# Redesigning a nanobody against a DUF1830 protein

The target was a DUF1830 domain-containing protein from Hyellaceae, or possibly one domain of it.

Target sequence: MSAAPPIPQATSAILCHYDNSTPTKQLVRLVNSDRSSWEKTLFPEQKISFPEIPEGRLEIYLERKGKRVLEKVVYCYALKASN

Starting nanobody: QVQLQESGGGLVQAGGSLRLSCAASGGFFSIFGMAWFRQAPGKAREFAAGINSDGSNTDYEDSVKGRFTISRDNAKNTMYLQMNSLKPEDTAVYYCAADVTIDNDIGTEPEDYPYWGKGTQVTVSS

Modelled complex:
């Protein structure tokens, strides 16, 4: 590649898909650089499509005993639409 | 990031018509659900009309049904609001809003929409 320090390629957004394939509702939060872009509730089998840079991430929260608990983080590069 | 810019507002006599446009930039317009909200002086921002990402479903606040028509042209990255039979009560700042939709639902609350334009003033005189 280039011998000079590369100017980081501006990271282009990709089309992401996520579905809630669990039997419980999820609160899904899209986060980039410690700023959230949005939050959505996904009921079982619901799907969402969204643009985000590959380094963005979804935070998946469940409700446990009336409290929102972070269960899982998925990076957007793992959510890229396969079609 | 999607960026939204409204145009087409202005002063119009009661009974007249205006067409608002919302131009989107930043890509991916065709996946967003879109809506128009309006805010009259001293009132909360309220839903006026919404349209899903491919335009197959629309929804309207009761007071504008039959007078307003929302549409979109995904090839031009633009959403429209055709406003006919305007009344003084339609006077408001009109905002374009965009959301990442779940199963193409149309949200009717401002909190459903993370992306907003700056608004365009519509004034309807008697």
């Amino acid at each position: 590649m280039s011998a000079a320090p590369p100017i980081p390629q501006a990271t282009s957004a990709i089309l992401c898909h996520y579905d809630n394939s669990t039997p419980t509702k999820q609160l899904v939060r899209l986060v980039n650089s410690d700023r959230s872009s949005w939050e959505k509730t996904l009921f079982p089998e619901q799907k969402i499509s969204f643009p985000e840079i590959p380094e963005g991430r979804l935070e998946i929260y469940l409700e446990r005993k009336g409290k929102r608990v972070l269960e899982k983080v998925v990076y957007c590069y793992a959510l890229k639409a396969s079609n | 990031q999607v960026q939204l810019q409204e145009s087409g507002g202005g002063l119009v006599q009661a009974g007249g018509s205006l067409r608002l446009s919302c131009a989107a930039s930043g890509g991916f317009f065709s996946i967003f659900g879109m809506a128009w909200f309006r805010q009259a002086p001293g009132k909360a921002r309220e839903f006026a009309a919404g349209i899903n990402s491919d335009g197959s479903n629309t929804d309207y606040e009761d007071s504008v049904k039959g007078r307003f028509t929302i549409s979109r042209d995904n090839a031009k990255n633009t959403m429209y609001l055709q406003m006919n039979s305007l009344k003084p009560e339609d006077t408001a700042v009109y905002y374009c809003a965009a959301d990442v939709t779940i199963d193409n639902d149309i949200g009717t609350e401002p909190e459903d929409y993370p992306y907003w334009g700056k608004g365009t003033q519509v004034t309807v005189s008697s």

The site lay mainly on β-strands, where the target offered nonpolar side chains (Leu15, Trp38, Ile48, Phe50, Pro51) beside polar ones (Lys40, Gln46, Lys47, Ser49). The nanobody met it with its CDR1 and CDR3 loops. Numbering is sequential along each chain, with no antibody scheme, and residues are the nanobody's unless assigned to the target.

All structures and effects on binding were inferred from computer predictions, and none was measured. Each round started from the incumbent, the best design so far.

Round 1. Asp103Pro replaced a CDR3 residue that grazed target Gln46 and Lys47. Following this replacement, predicted binding was reduced, and the incumbent stayed. Proline brushed only target Lys47. Tyr115 gained contact with target Trp38, but Ile31 lost target Pro51 and Ile102 lost target Gln46, suggesting that proline's rigid backbone had disturbed the wider fit.

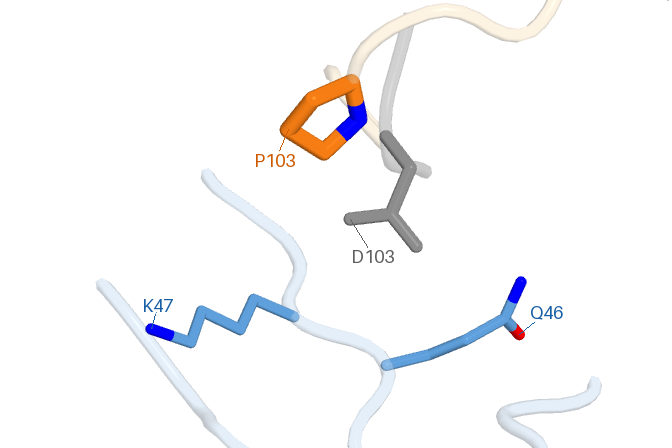
Asp103Pro near target Gln46 and Lys47, with the old side chain gray, the new one orange and target residues blue. Throughout, dashed lines are the polar contacts of just the one model drawn; the description keeps to bonds found in a majority of the models.

Round 2. Asp112Leu altered a CDR3 residue whose backbone hydrogen-bonded to target Lys40. Modelled binding after the replacement remained comparable, and aspartate was kept. Leucine made the same bond, which probably explains why the side chain mattered little.

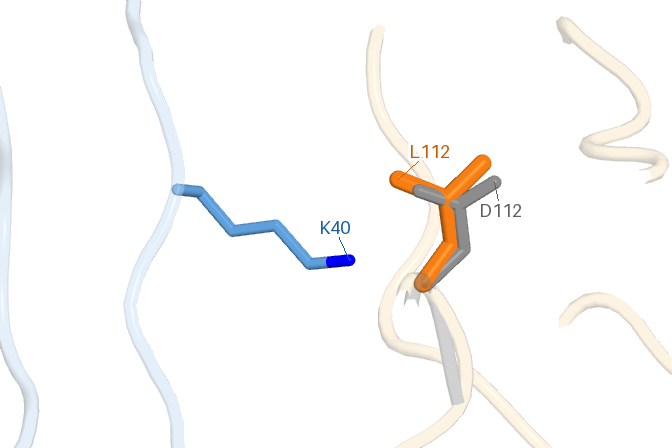
Asp112Leu beside target Lys40.

Round 3. Phe28Ile, Ile31Arg and Ile102Asp came together. In CDR1, Phe28 had covered target Ala13, Ile14, Leu15 and Pro51, and Ile31 had met target Leu15, Phe50 and Pro51. In CDR3, Ile102 had lain against target Lys40, Leu42, Gln46 and Ile48. The trio seemed to leave predicted affinity far lower and was discarded. No reliable bound arrangement emerged. Lost nonpolar packing was a plausible cause, though no single replacement could be blamed.

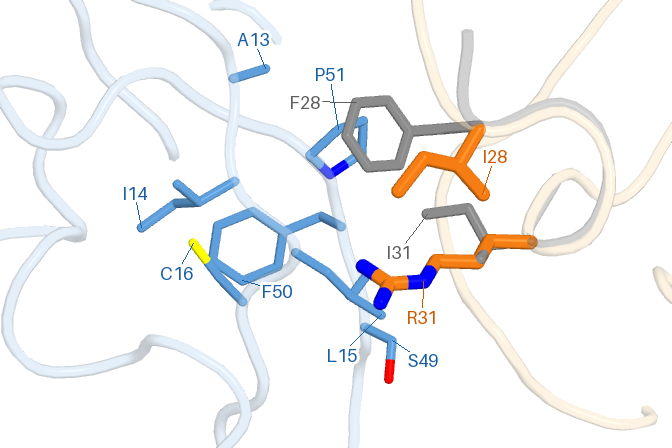
Ile31Arg and Phe28Ile laid onto the earlier design's pose, near target Leu15, Phe50 and Pro51.

Round 4. The replacements were Phe28Leu, at the patch around target Leu15; Val100Ile, where CDR3 rested on target Trp38 and Phe50; and Asp103Gln, beside target Gln46 and Lys47. The predicted effect was a far looser hold, and none was kept. The nanobody could not be placed with confidence, so contacts offered no explanation.

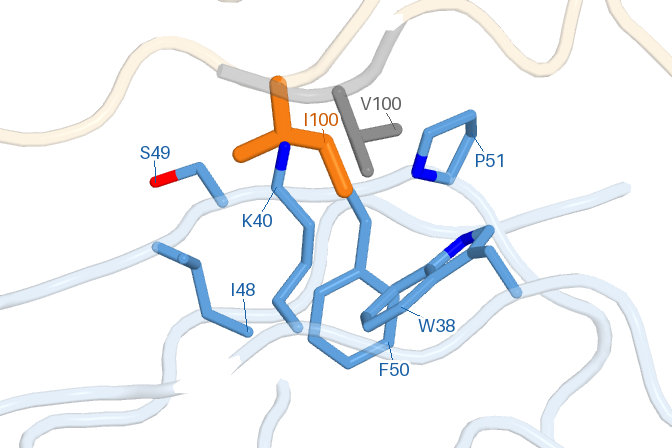
Val100Ile among target Trp38, Ile48 and Phe50.

Round 5. Val100Ile was tried alone, again where valine met target Trp38 and Phe50. The computed affinity trailed that of the incumbent, so valine stayed. The bound geometry was uncertain, but the space by these aromatic rings may have been too tight for an extra methylene group.

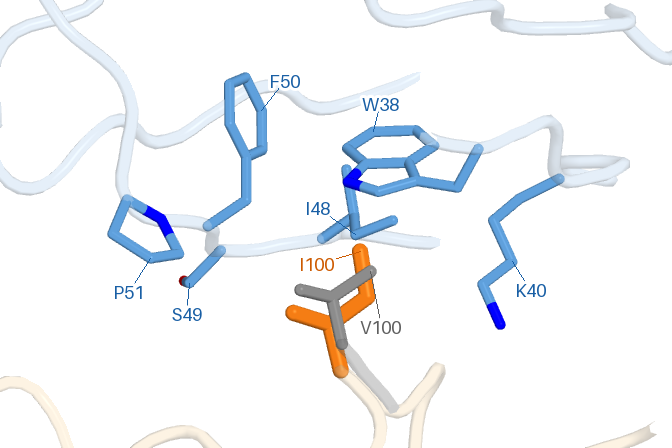
Val100Ile with target Trp38, Lys40 and Phe50.

Round 6. Phe28Ile and Ile31Phe changed the CDR1 pair on target Leu15 and Pro51, while Pro114Leu changed a CDR3 contact with target Trp38. Introducing them brought a large decline in expected binding, and the starting design remained the incumbent. There was no dependable pose to inspect. Every severe loss so far had removed Phe28, which made it a suspect without isolating it.

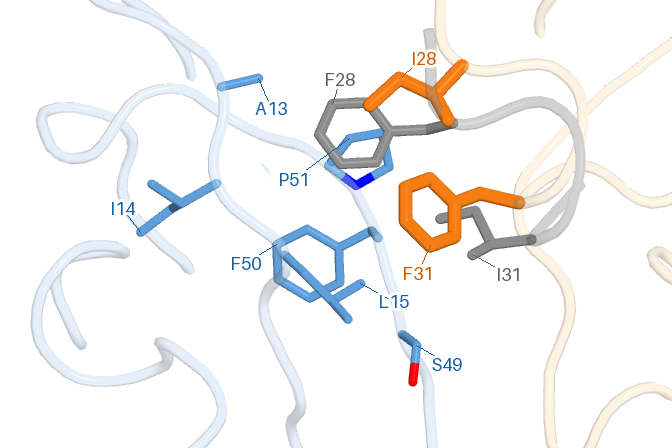
Ile31Phe and Phe28Ile near target Ile14, Leu15 and Pro51.

Round 7. Asp99Glu, Thr101Tyr and Asp103Glu all fell in CDR3. Asp99 had formed a salt bridge with target Lys40, Thr101 had skimmed target Lys47, Ile48 and Ser49, and Asp103 had grazed target Gln46 and Lys47. Following these replacements, predicted binding was essentially unaltered, and none was adopted. Both glutamates preserved the old contacts. Tyr101 added a backbone-to-backbone hydrogen bond with target Ser49, without evident net benefit.

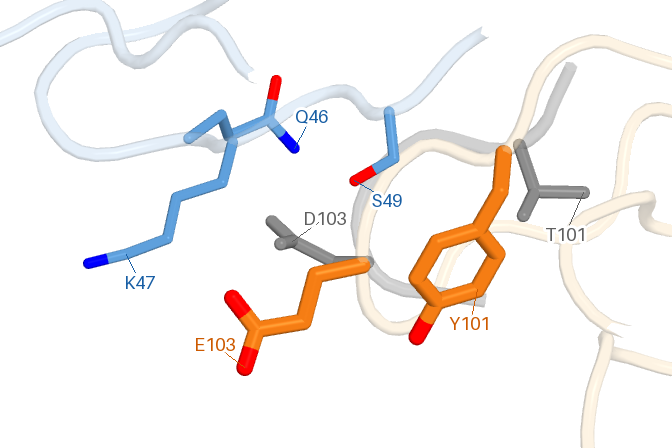
Thr101Tyr and Asp103Glu by target Gln46, Lys47 and Ser49.

Round 8. Thr101Ser removed a methyl group from the residue skimming target Lys47, Ile48 and Ser49. Modelled binding after this replacement improved, giving a new incumbent. The backbone of Ser101 hydrogen-bonded to that of target Ser49. Losing threonine's β-branch may have let the loop settle closer to the strand.

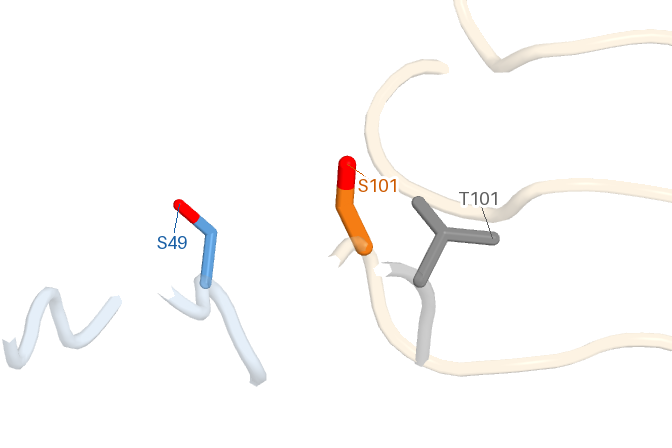
Thr101Ser beside target Ser49.

Round 9. Phe28Met put a flexible chain in place of the ring on target Ala13, Ile14, Leu15 and Pro51. It appeared to leave predicted affinity lower and was dropped. Methionine lost target Ala13 while keeping the other contacts, and probably covered the patch less fully than a broad ring.

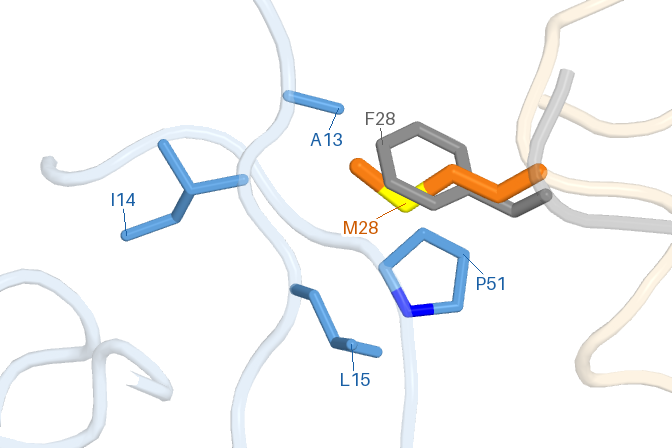
Phe28Met against target Ala13, Ile14, Leu15 and Pro51.

Round 10. The replacement was Phe28Asn, exchanging the ring on that same patch for a small amide. The computed effect was a far looser hold, and phenylalanine stayed. No trustworthy pose resulted. Asparagine presumably fared worse than methionine because it gave up hydrophobicity as well as size.

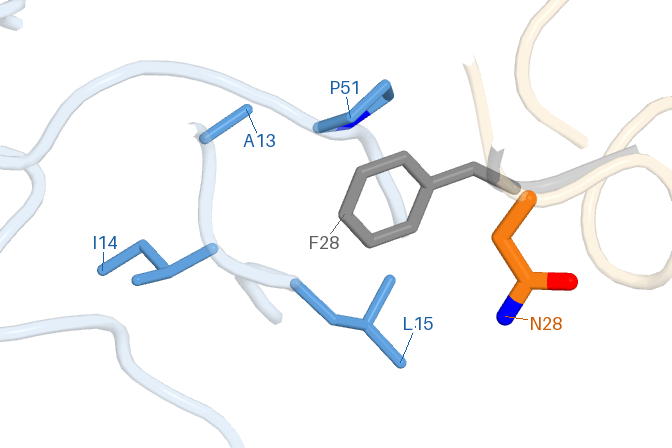
Phe28Asn laid onto the earlier design's pose, by target Ala13, Ile14, Leu15 and Pro51.

Round 11. Ile31Val, Ser101Thr and Asp103Asn were combined. Ile31 had touched target Leu15, Phe50 and Pro51, Ser101 had bonded to target Ser49, and Asp103 had leaned on target Gln46. The predicted affinity fell short of the incumbent's, and the set was rejected. Asn103 kept its contact, but Val31 reached only target Pro51, Thr101 lost the backbone bond, and Asp112 lost its bond to target Lys40. Restoring threonine probably contributed, given round 8.

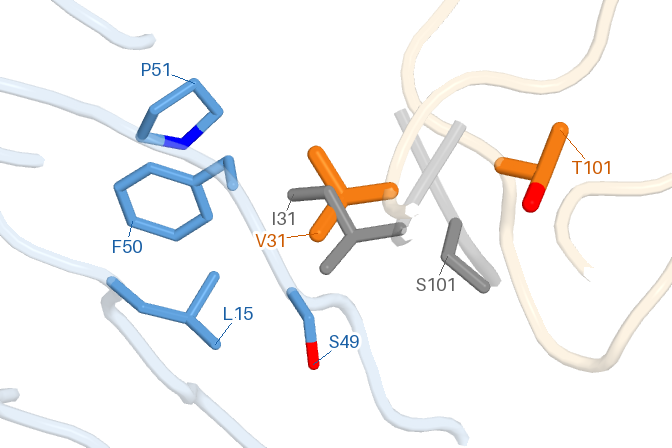
Ile31Val and Ser101Thr with target Leu15, Ser49, Phe50 and Pro51.

Round 12. Phe32Leu, Ser101Leu and Ile102Glu replaced, respectively, a CDR1 contact with target Pro51, the backbone partner of target Ser49, and the residue on target Lys40, Leu42, Gln46 and Ile48. Introducing them brought an improvement in expected binding, and all were carried forward. Leu101 now lay against target Lys40 and Gln46. Glu102 ran along target Lys47 to Ser49 and hydrogen-bonded to target His17 and Ser49. The backbones of Val100 and Glu102 paired with those of target Ser49 and Lys47, respectively. Leu32 made no lasting contact, framework Val2 reached target Pro51, and Ile31 traded target Phe50 and Pro51 for target Ser49. CDR3 had apparently shifted register, and its strand-like pairing may explain the gain, though no replacement was isolated.

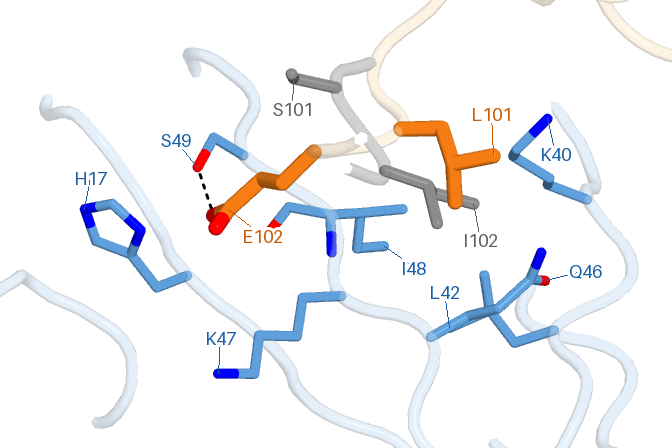
Ile102Glu and Ser101Leu, with the old binder laid onto the new pose, near target His17, Lys40, Gln46, Lys47 and Ser49.

Round 13. Tyr115His altered a CDR3 residue that both pressed against and hydrogen-bonded to target Trp38. Following the replacement, predicted binding was greatly reduced, and tyrosine was retained. Histidine kept the packing but lost the bond, while Phe28 lost target Ala13 and Ile31 lost target Leu15. Tyrosine's longer reach may have steadied the whole nanobody's orientation.

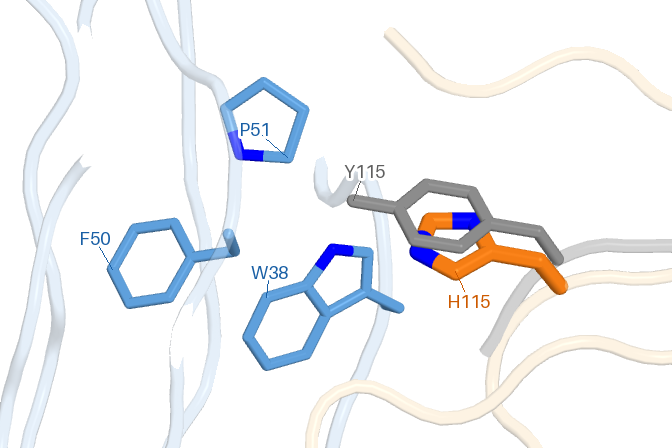
Tyr115His near target Trp38, Phe50 and Pro51.

Round 14. Pro114Val replaced the neighbouring residue, which also rested on target Trp38. Computed binding after this replacement improved, and the variant became the incumbent. Valine touched both target Trp38 and Lys40, and Val100 gained packing against target Ser49. A compact nonpolar residue without proline's backbone constraint probably seated the loop better.

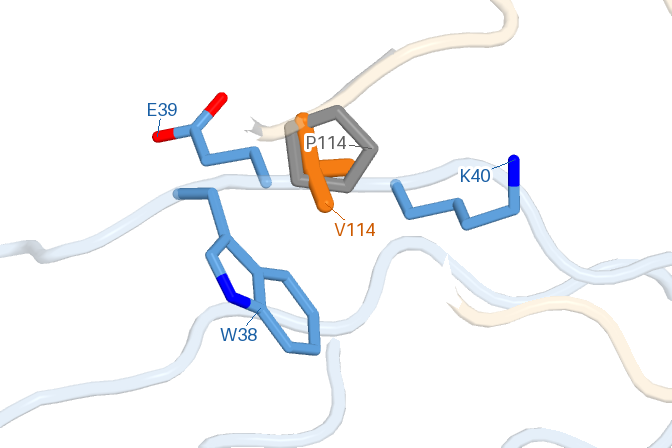
Pro114Val beside target Trp38, Glu39 and Lys40.

Round 15. Ile31Thr, Leu32Phe and Glu102Val came together. Ile31 had touched target Leu15 and Ser49, Leu32 had lacked a steady partner, and Glu102 had bonded to target His17, Lys47 and Ser49. The set seemed to leave predicted affinity higher and was adopted. Thr31 kept only target Leu15, and Phe32 regained target Pro51. Val102 lost the bonds to target His17 and Ser49 but preserved the packing and backbone pairing. The restored ring or valine's preference for strands could have helped, but their effects were not separated.

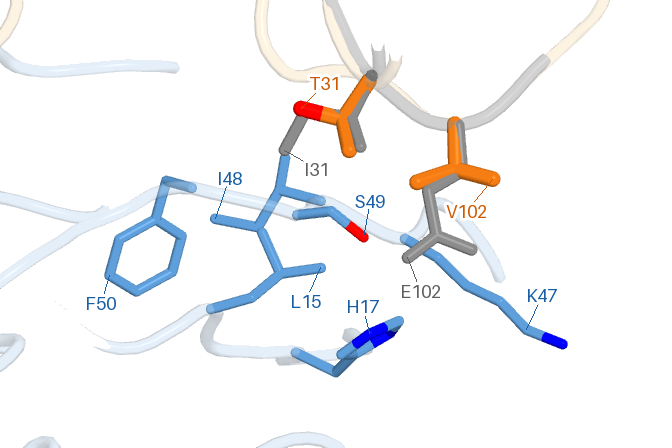
Glu102Val and Ile31Thr with target Leu15, His17, Lys47 and Ser49.

Round 16. The replacement was Leu101Glu, where leucine lay against target Lys40 and Gln46. The modelled effect was a far looser hold, and leucine stayed. Glutamate made no salt bridge with target Lys40 and merely skimmed target Lys47 to Ser49. Val102 moved onto target Lys40, Leu42 and Gln46, both backbone pairings vanished, and Val2 lost target Pro51. The loop had apparently slipped back to its earlier register, perhaps because that surface preferred a nonpolar occupant.

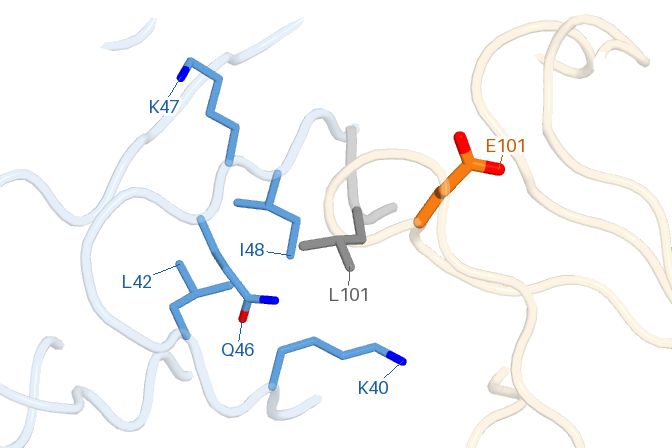
Leu101Glu among target Lys40, Leu42, Gln46, Lys47 and Ile48.

The best design was that of round 15, predicted to bind far better than the start. Its net replacements were Ile31Thr, Thr101Leu, Ile102Val and Pro114Val.

Final nanobody: QVQLQESGGGLVQAGGSLRLSCAASGGFFSTFGMAWFRQAPGKAREFAAGINSDGSNTDYEDSVKGRFTISRDNAKNTMYLQMNSLKPEDTAVYYCAADVLVDNDIGTEPEDYVYWGKGTQVTVSS

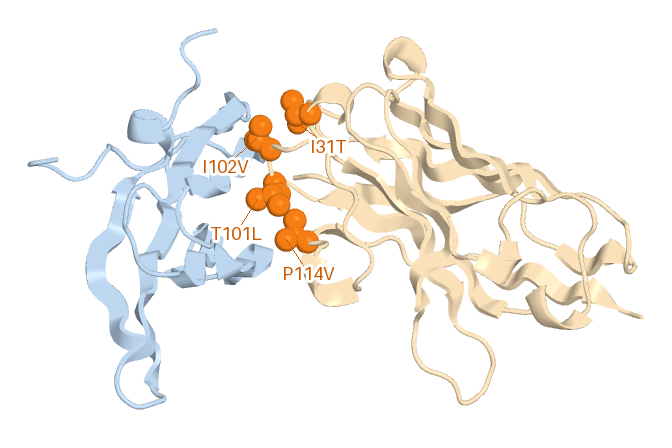
The final complex, with the target pale blue, the nanobody pale orange and side chains that differ from the start as orange spheres.

The predictions favored a binder that combined nonpolar packing with backbone pairing. In CDR1, this meant the broad ring of Phe28 on the patch around target Leu15, with Phe32 and framework Val2 also meeting target Pro51. Around target Trp38, it meant compact valines at 100 and 114 and a hydrogen-bonding tyrosine at 115. Along target Lys47 to Ser49, it meant backbone bonds from positions 100 and 102, with nonpolar Leu101 between them facing target Lys40 and Gln46. Either acidic residue at 99 supplied the salt bridge to target Lys40, and position 112 tolerated leucine. The predictions disfavored smaller or polar residues at 28, isoleucine at 100, glutamate at 101, proline at 103 and histidine at 115.